# Nanobody design against a virulence factor domain-containing protein

The target was a virulence factor domain-containing protein from the FCB group, possibly a single domain of it: MIGMAEQTTYQVLYWREIPAQIRVYANSRPKSYQLPERFQLKIDRIAMEEGLANTDAYLEQWRWTDKATREGEPEKVAQQLIEELSSD

The starting binder was a nanobody (VHH) of 113 residues: DVQLVESGGGLVQPGGSLRLSCAASESPVGSYVMAWYRQGPGEQRELVAVILILGGIIYADSVKGRFTISRDNAKNMVYLLMSNLRPEDTAVYYCNRQFWDPWGQGTQVTVSS

The site had a helical part and a strand part. The target's helices contributed Q40, L41, D44, R45, M48, Y58 and L59, with a loop at A53 to T55 nearby. Its strands contributed L13, Q21, R23, P30 to Q34, W62 and W64. In the starting design, the binder's CDR2 lay against the helices and the loop, CDR3 lay along the strands, and CDR1 touched the target's Q34 and Q40. Numbering is sequential along each chain and follows no antibody scheme.

All structures and outcomes here were computed, and none has been tested experimentally. In each round, one replacement was made in the parent, meaning the best design up to that point, and the two were compared.

## Round 1: W100F

W100, in the binder's CDR3, rested against the target's Q21, S32, Y33 and Q34 and was replaced with the smaller phenylalanine. The predicted affinity with W100F exceeded that of the parent, and the replacement was carried forward.

F100 kept the contacts with S32, Y33 and Q34 but no longer packed against Q21. Elsewhere, the binder's L54 gained a backbone hydrogen bond to the target's D44. A single aromatic ring was apparently enough to cover this stretch of strand, and it may have fitted more easily than the bulky indole.

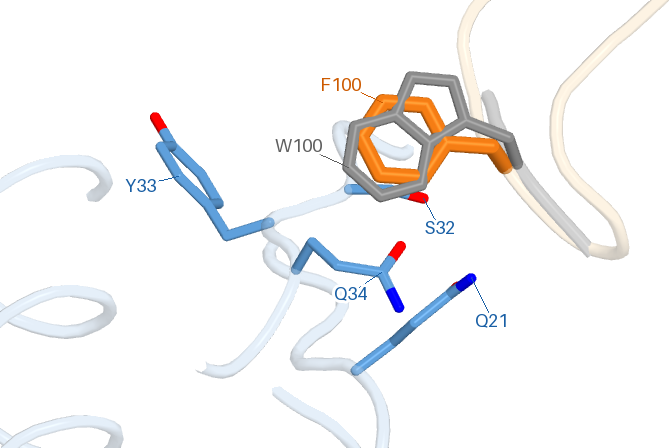
W100F beside the target's Q21, S32, Y33 and Q34, with the old side chain in gray, the new one in orange and target residues in blue. Only one of the repeated predictions is pictured each time, with dashes for its possible hydrogen bonds; the description keeps to bonds found in a majority of the models.

## Round 2: D101E

D101, also in CDR3, formed a salt bridge with the target's R23, touched P30 and hydrogen-bonded to S32, including a bond between the two backbones. Lengthening it to glutamate favored binding in the prediction, and D101E became part of the parent.

E101 retained the P30 and S32 contacts but lost the salt bridge, while the binder's I58 picked up a contact with the target's T55. These changes do not readily explain the gain, though they suggest that a direct salt bridge to R23 was dispensable.

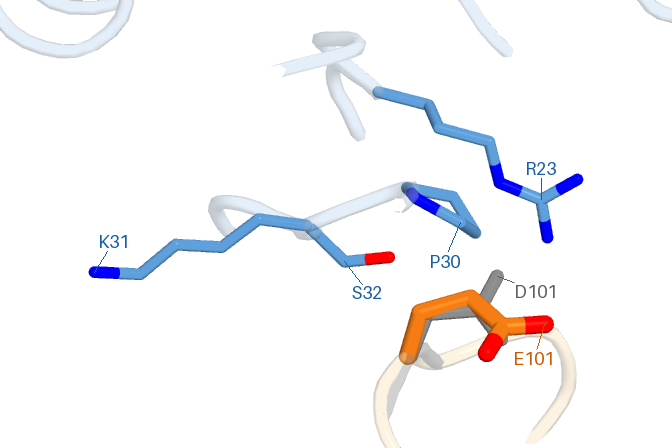
D101E with the target's R23, P30, K31 and S32.

## Round 3: I53V

I53, in CDR2, lay against the target's Q40 and L41 and made a backbone hydrogen bond to D44. With valine in its place, the binder was expected to bind less readily, so I53 stayed.

V53 still reached L41 and kept the hydrogen bond, but it lost Q40. Valine is one carbon shorter than isoleucine, and that carbon probably let the side chain span both helix residues.

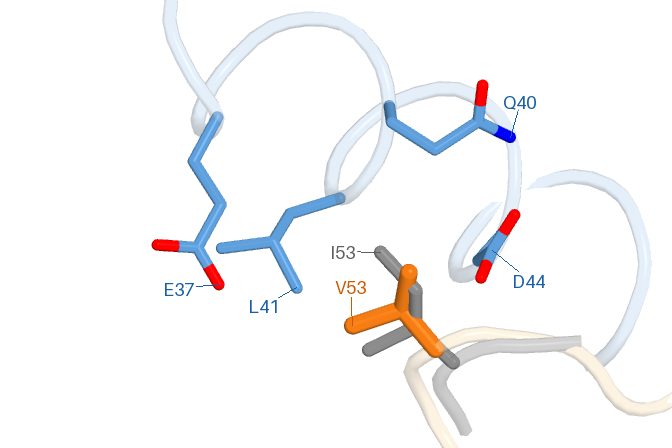
I53V with the target's E37, Q40, L41 and D44.

## Round 4: F99V

The ring of F99, in CDR3, sat against the target's L13 and W62, and the residue also made a backbone hydrogen bond to R23. The modelled affinity with F99V trailed far behind that of the parent, which was retained.

V99 only grazed L13, and the W62 contact and the hydrogen bond were gone. The other loops suffered too: the binder's Y32, L52 and L54 lost their contacts with the target's Q34, A53 and R45, respectively. F99 therefore looked like an anchor, filling a hydrophobic spot that valine was too short to fill and helping to seat the whole binder.

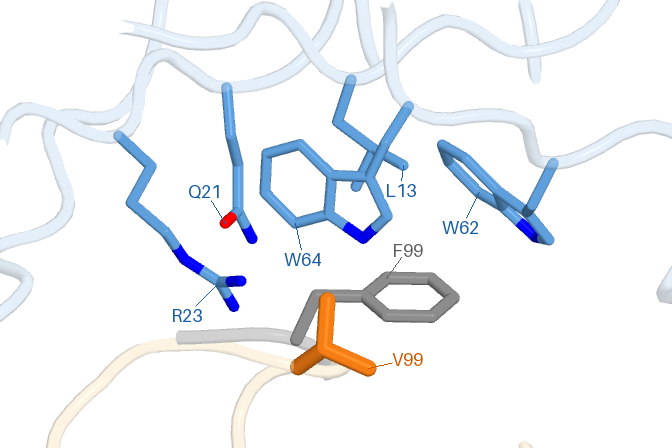
F99V with the target's L13, Q21, R23, W62 and W64.

## Round 5: R97Y

R97, in CDR3, only brushed the target's Q34. Exchanging it for tyrosine was predicted to disfavor binding strongly, and the replacement was dropped.

Y97 made no consistent contact with the target, and the binder's I58 lost its contact with the target's T55. Such small changes do not account for so large a setback. The arginine may have supported the shape of CDR3, or its positive charge may have suited a target that is acidic overall.

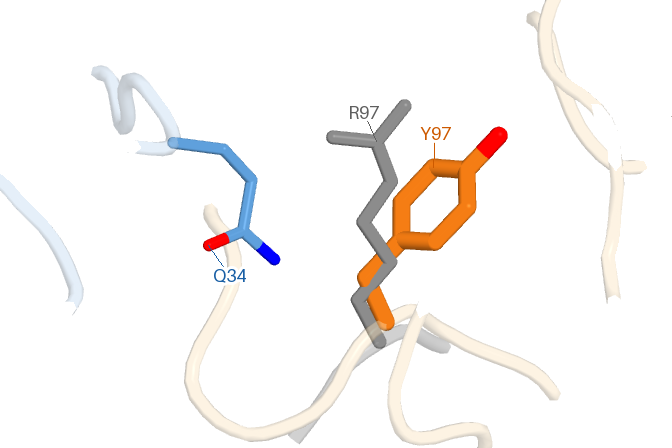
R97Y with the target's Q34.

## Round 6: Q98L

Q98, in CDR3, engaged the target through a backbone hydrogen bond to Q21. Once it was changed to leucine, the binder was predicted to bind more readily, and Q98L joined W100F and D101E in the parent.

L98 preserved that bond and added packing against the target's W62, which the binder's F99 already touched. A nonpolar side chain probably suited the tryptophan surface better than a polar amide did. The backbone hydrogen bond between the binder's L54 and the target's D44 disappeared, evidently without cancelling the benefit.

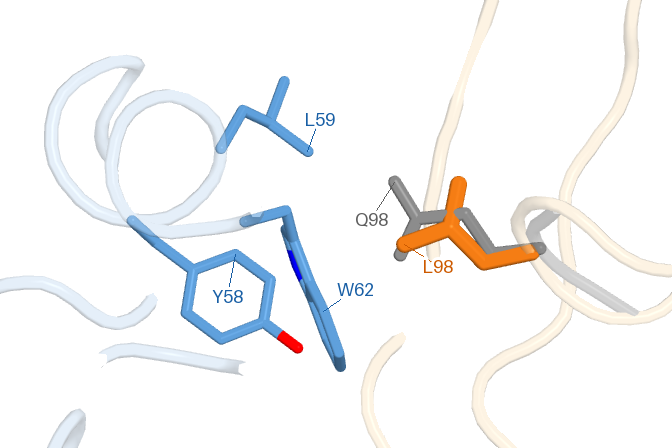
Q98L with the target's Y58, L59 and W62.

## Round 7: I57L

I57, in CDR2, made a backbone hydrogen bond to N54 in the target's loop and was replaced with its isomer, leucine. The computed affinity with I57L roughly equalled that of the parent, which remained unchanged.

L57 made the same bond and nothing more. Since the contact involved the backbone, moving the branch point of the side chain probably made little difference to the target.

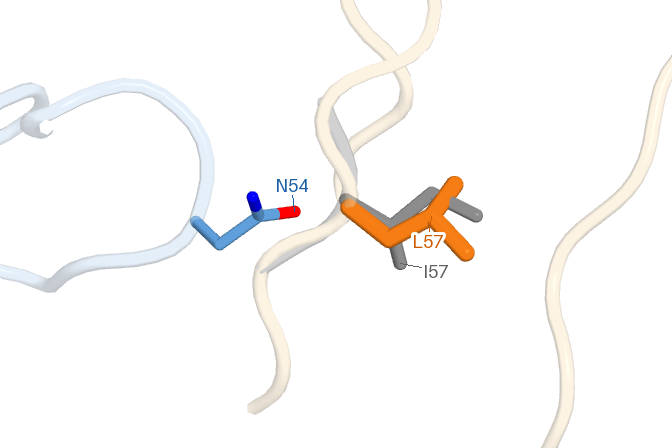
I57L with the target's N54.

## Round 8: L52G

L52, in CDR2, was in contact with the target's D44, A53 and Y58. Removing its side chain with L52G disfavored binding in the model, and the leucine was kept.

G52 retained only a faint contact with D44. The leucine had bridged the target's helices and the adjoining loop, so glycine likely left a gap there. It may also have made CDR2 more flexible.

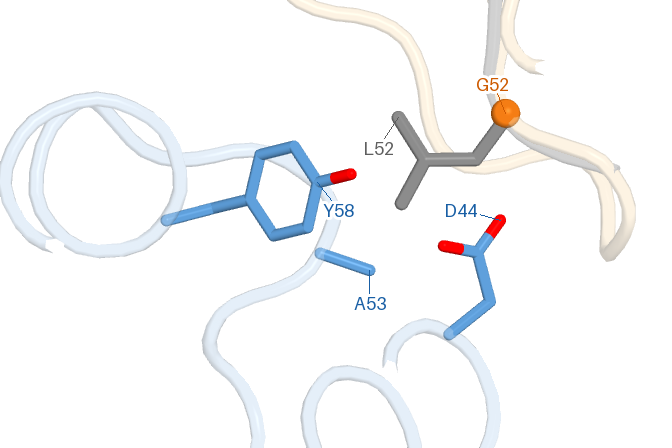
L52G with the target's D44, A53 and Y58.

## Round 9: E101Q

The binder's E101 touched the target's P30 and hydrogen-bonded to S32. Glutamine has nearly the same shape but no charge. Carrying E101Q, the binder was expected to bind less readily, and the parent stood.

Q101 made the same contacts, and the bond between the binder's L54 and the target's D44 returned, so lost contacts do not explain the result. The target's R23 and K31 lay nearby, and a negative charge may have helped through longer-range attraction even without a salt bridge. That reading left open why glutamate had outperformed aspartate.

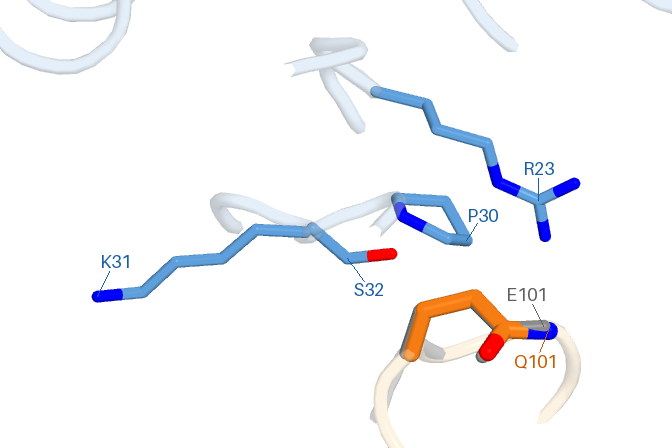
E101Q with the target's R23, P30, K31 and S32.

## Round 10: F100M

In the current parent, the binder's F100 lay against the target's Q21 as well as S32, Y33 and Q34. The predicted affinity with methionine at this position fell short of the parent's, and F100 was retained.

M100 touched the same residues, so any difference presumably lay in the quality of the packing. A flat, rigid ring may cover a strand surface better than a flexible chain does. Together with round 1, this pointed to a preference for an aromatic side chain of moderate size.

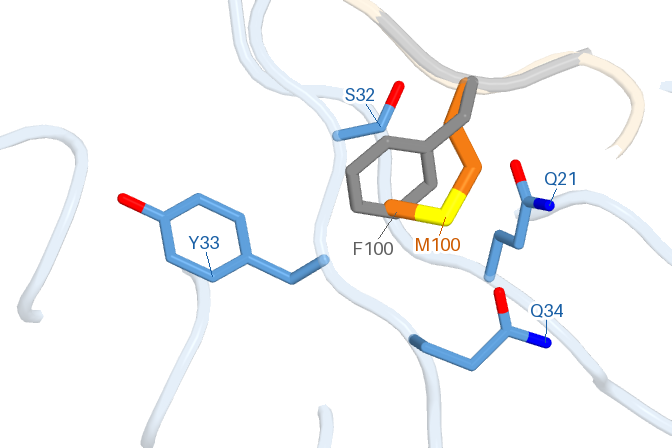
F100M with the target's Q21, S32, Y33 and Q34.

## Round 11: V33F

V33, in CDR1, packed against the target's Q40. Enlarging it to phenylalanine strongly disfavored predicted binding, and the replacement was set aside.

F33 touched more of the target, reaching I43, D44 and W62 in addition to Q40. The binder's L54 regained its bond to the target's D44, while the binder's I58 lost the target's T55. The ring probably crowded a space suited to a small residue, so its extra contacts may have come at the expense of the surrounding fit.

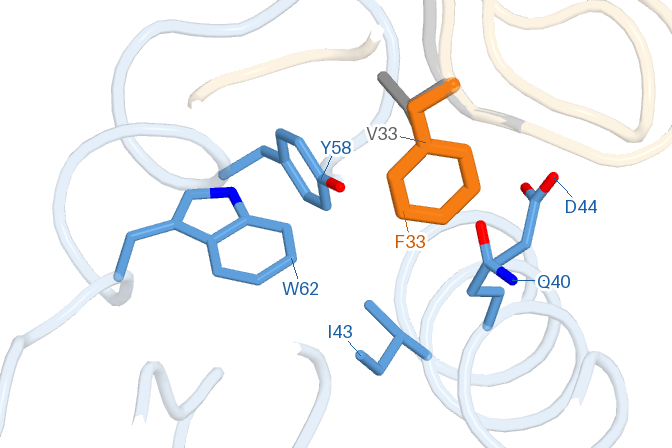
V33F with the target's Q40, I43, D44, Y58 and W62.

## Round 12: F99V alongside L98

F99V was tried again, now in a parent with leucine at the neighboring position 98. The binder's F99 still packed against the target's L13 and W62 and made its backbone hydrogen bond to R23. With valine, the binder was predicted to bind far less readily, and F99 stayed.

This time V99 touched L13 and W64, and its backbone hydrogen bond went to Q21. The binder's L47 gained packing and a backbone hydrogen bond with the target's T55, and its V50 met the target's Y58. Meanwhile, the binder's L52, I57 and I58 lost their contacts with the target's A53, N54 and L59, respectively. The binder seemed to have shifted on the site, and L98 did not make up for the missing ring.

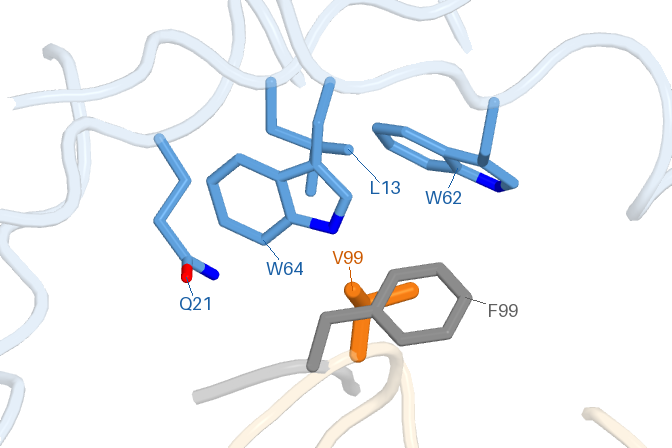
F99V with the target's L13, Q21, W62 and W64.

## Round 13: I57H

The binder's I57, whose only contact was the backbone hydrogen bond to the target's N54, was replaced with histidine. The modelled affinity with I57H about matched that of the parent, so the isoleucine remained.

H57 kept the bond and added no contacts. A polar ring served about as well as an aliphatic chain, which suggested that this side chain contributed little to the interface.

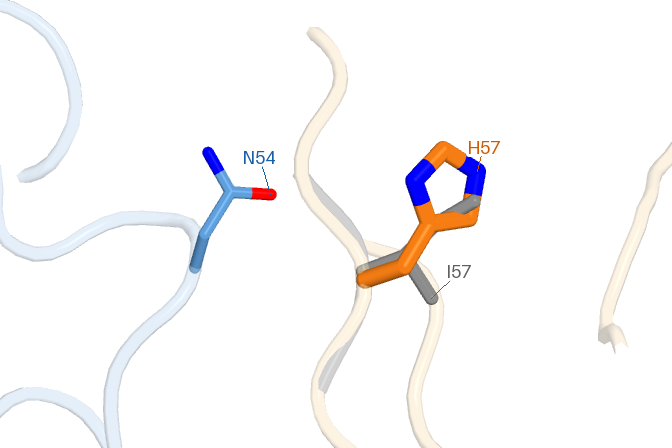
I57H with the target's N54.

## Round 14: I57A

The same CDR2 residue, bonded to the target's N54, was next trimmed to alanine. I57A had an essentially neutral influence on computed binding and was not adopted.

A57 also preserved the hydrogen bond. With isoleucine, leucine, histidine and alanine all performing alike, the position appeared to matter for its backbone alone.

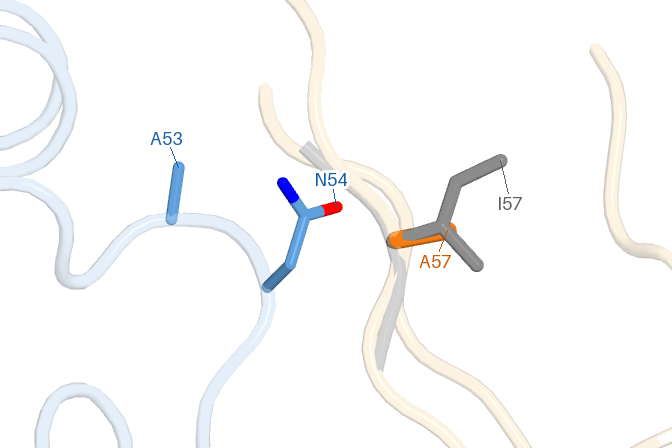
I57A with the target's A53 and N54.

## Round 15: L54G

L54, in CDR2, lay along a target helix, against L41, D44, R45 and M48. With glycine there, the binder was expected to bind much less readily, and L54 was kept.

G54 made only a glancing contact with D44. The leucine had covered the nonpolar L41 and M48, and probably the carbon portions of the charged residues between them. Losing that cover across about two helical turns was the likely cause, perhaps compounded by a looser loop.

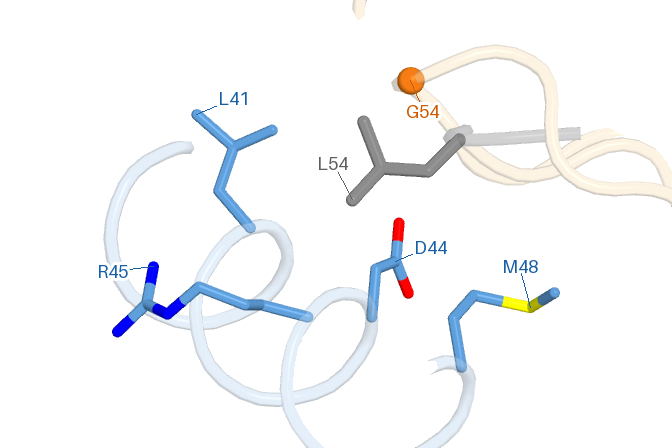
L54G with the target's L41, D44, R45 and M48.

## Round 16: V33H

The binder's V33, in contact with the target's Q40, was replaced with histidine, a ring capable of hydrogen bonding. The predicted affinity with V33H was far below that of the parent, and the valine stayed.

H33 hydrogen-bonded to the target's D44 and Y58 and touched W62, but it no longer packed against Q40. The binder's L54 regained its bond to the target's D44, and the binder's L52 lost the target's A53. Both a polar and a nonpolar ring had now fared badly here despite making new contacts, so bulk was the likeliest shared cause.

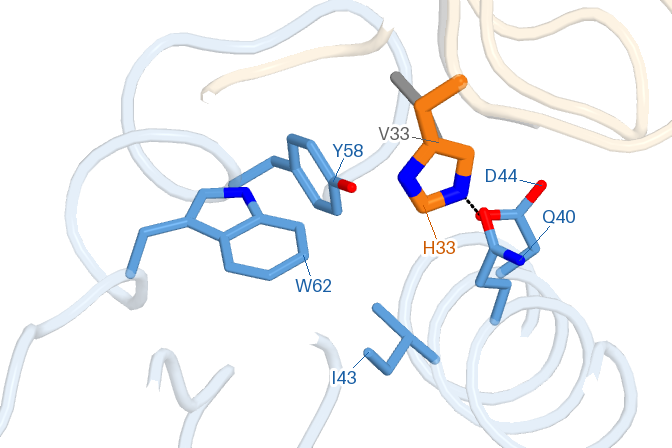
V33H with the target's Q40, I43, D44, Y58 and W62.

## The final design

The best design overall was the one from round 6, carrying Q98L, W100F and D101E, all in CDR3. It was predicted to bind far better than the starting design, and its interface was modelled with confidence.

Its sequence was: DVQLVESGGGLVQPGGSLRLSCAASESPVGSYVMAWYRQGPGEQRELVAVILILGGIIYADSVKGRFTISRDNAKNMVYLLMSNLRPEDTAVYYCNRLFFEPWGQGTQVTVSS

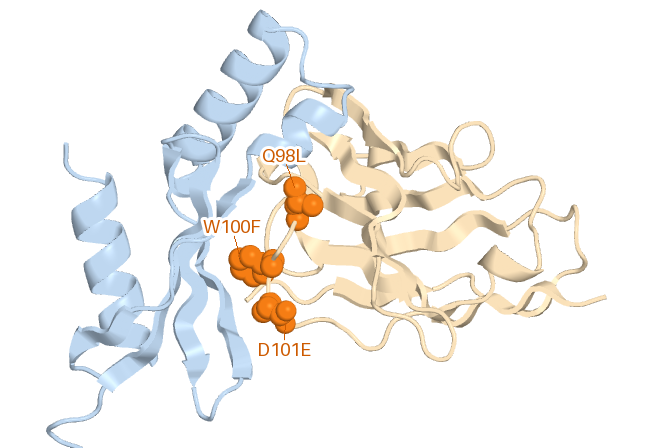
The final complex, with the target in pale blue, the binder in pale orange and the side chains that differ from the start as orange spheres.

## What this target wants from a binder

On the strands, the predictions favored a hydrophobic run in CDR3: leucine at binder position 98 against the target's W62, phenylalanine at 99 against L13 and W62, and phenylalanine at 100 over S32 to Q34. They preferred glutamate at 101, near the target's R23 and K31, and arginine over tyrosine at 97, although contacts explained neither preference.

On the helices, they favored full-sized aliphatic side chains in CDR2: the binder's L52 against the target's D44, A53 and Y58, its I53 across Q40 and L41, and its L54 along L41 to M48. Binder position 33 did best with the small valine, while 57 tolerated every side chain tried.

The predictions argued most strongly against shrinking the binder's F99 or L54, placing a ring at 33, or putting tyrosine at 97. They also disfavored shortening L52 or I53, removing the charge at 101, and using methionine at 100. Extra contacts alone were a poor guide, and the favored designs kept the packing on both the helices and the strands intact.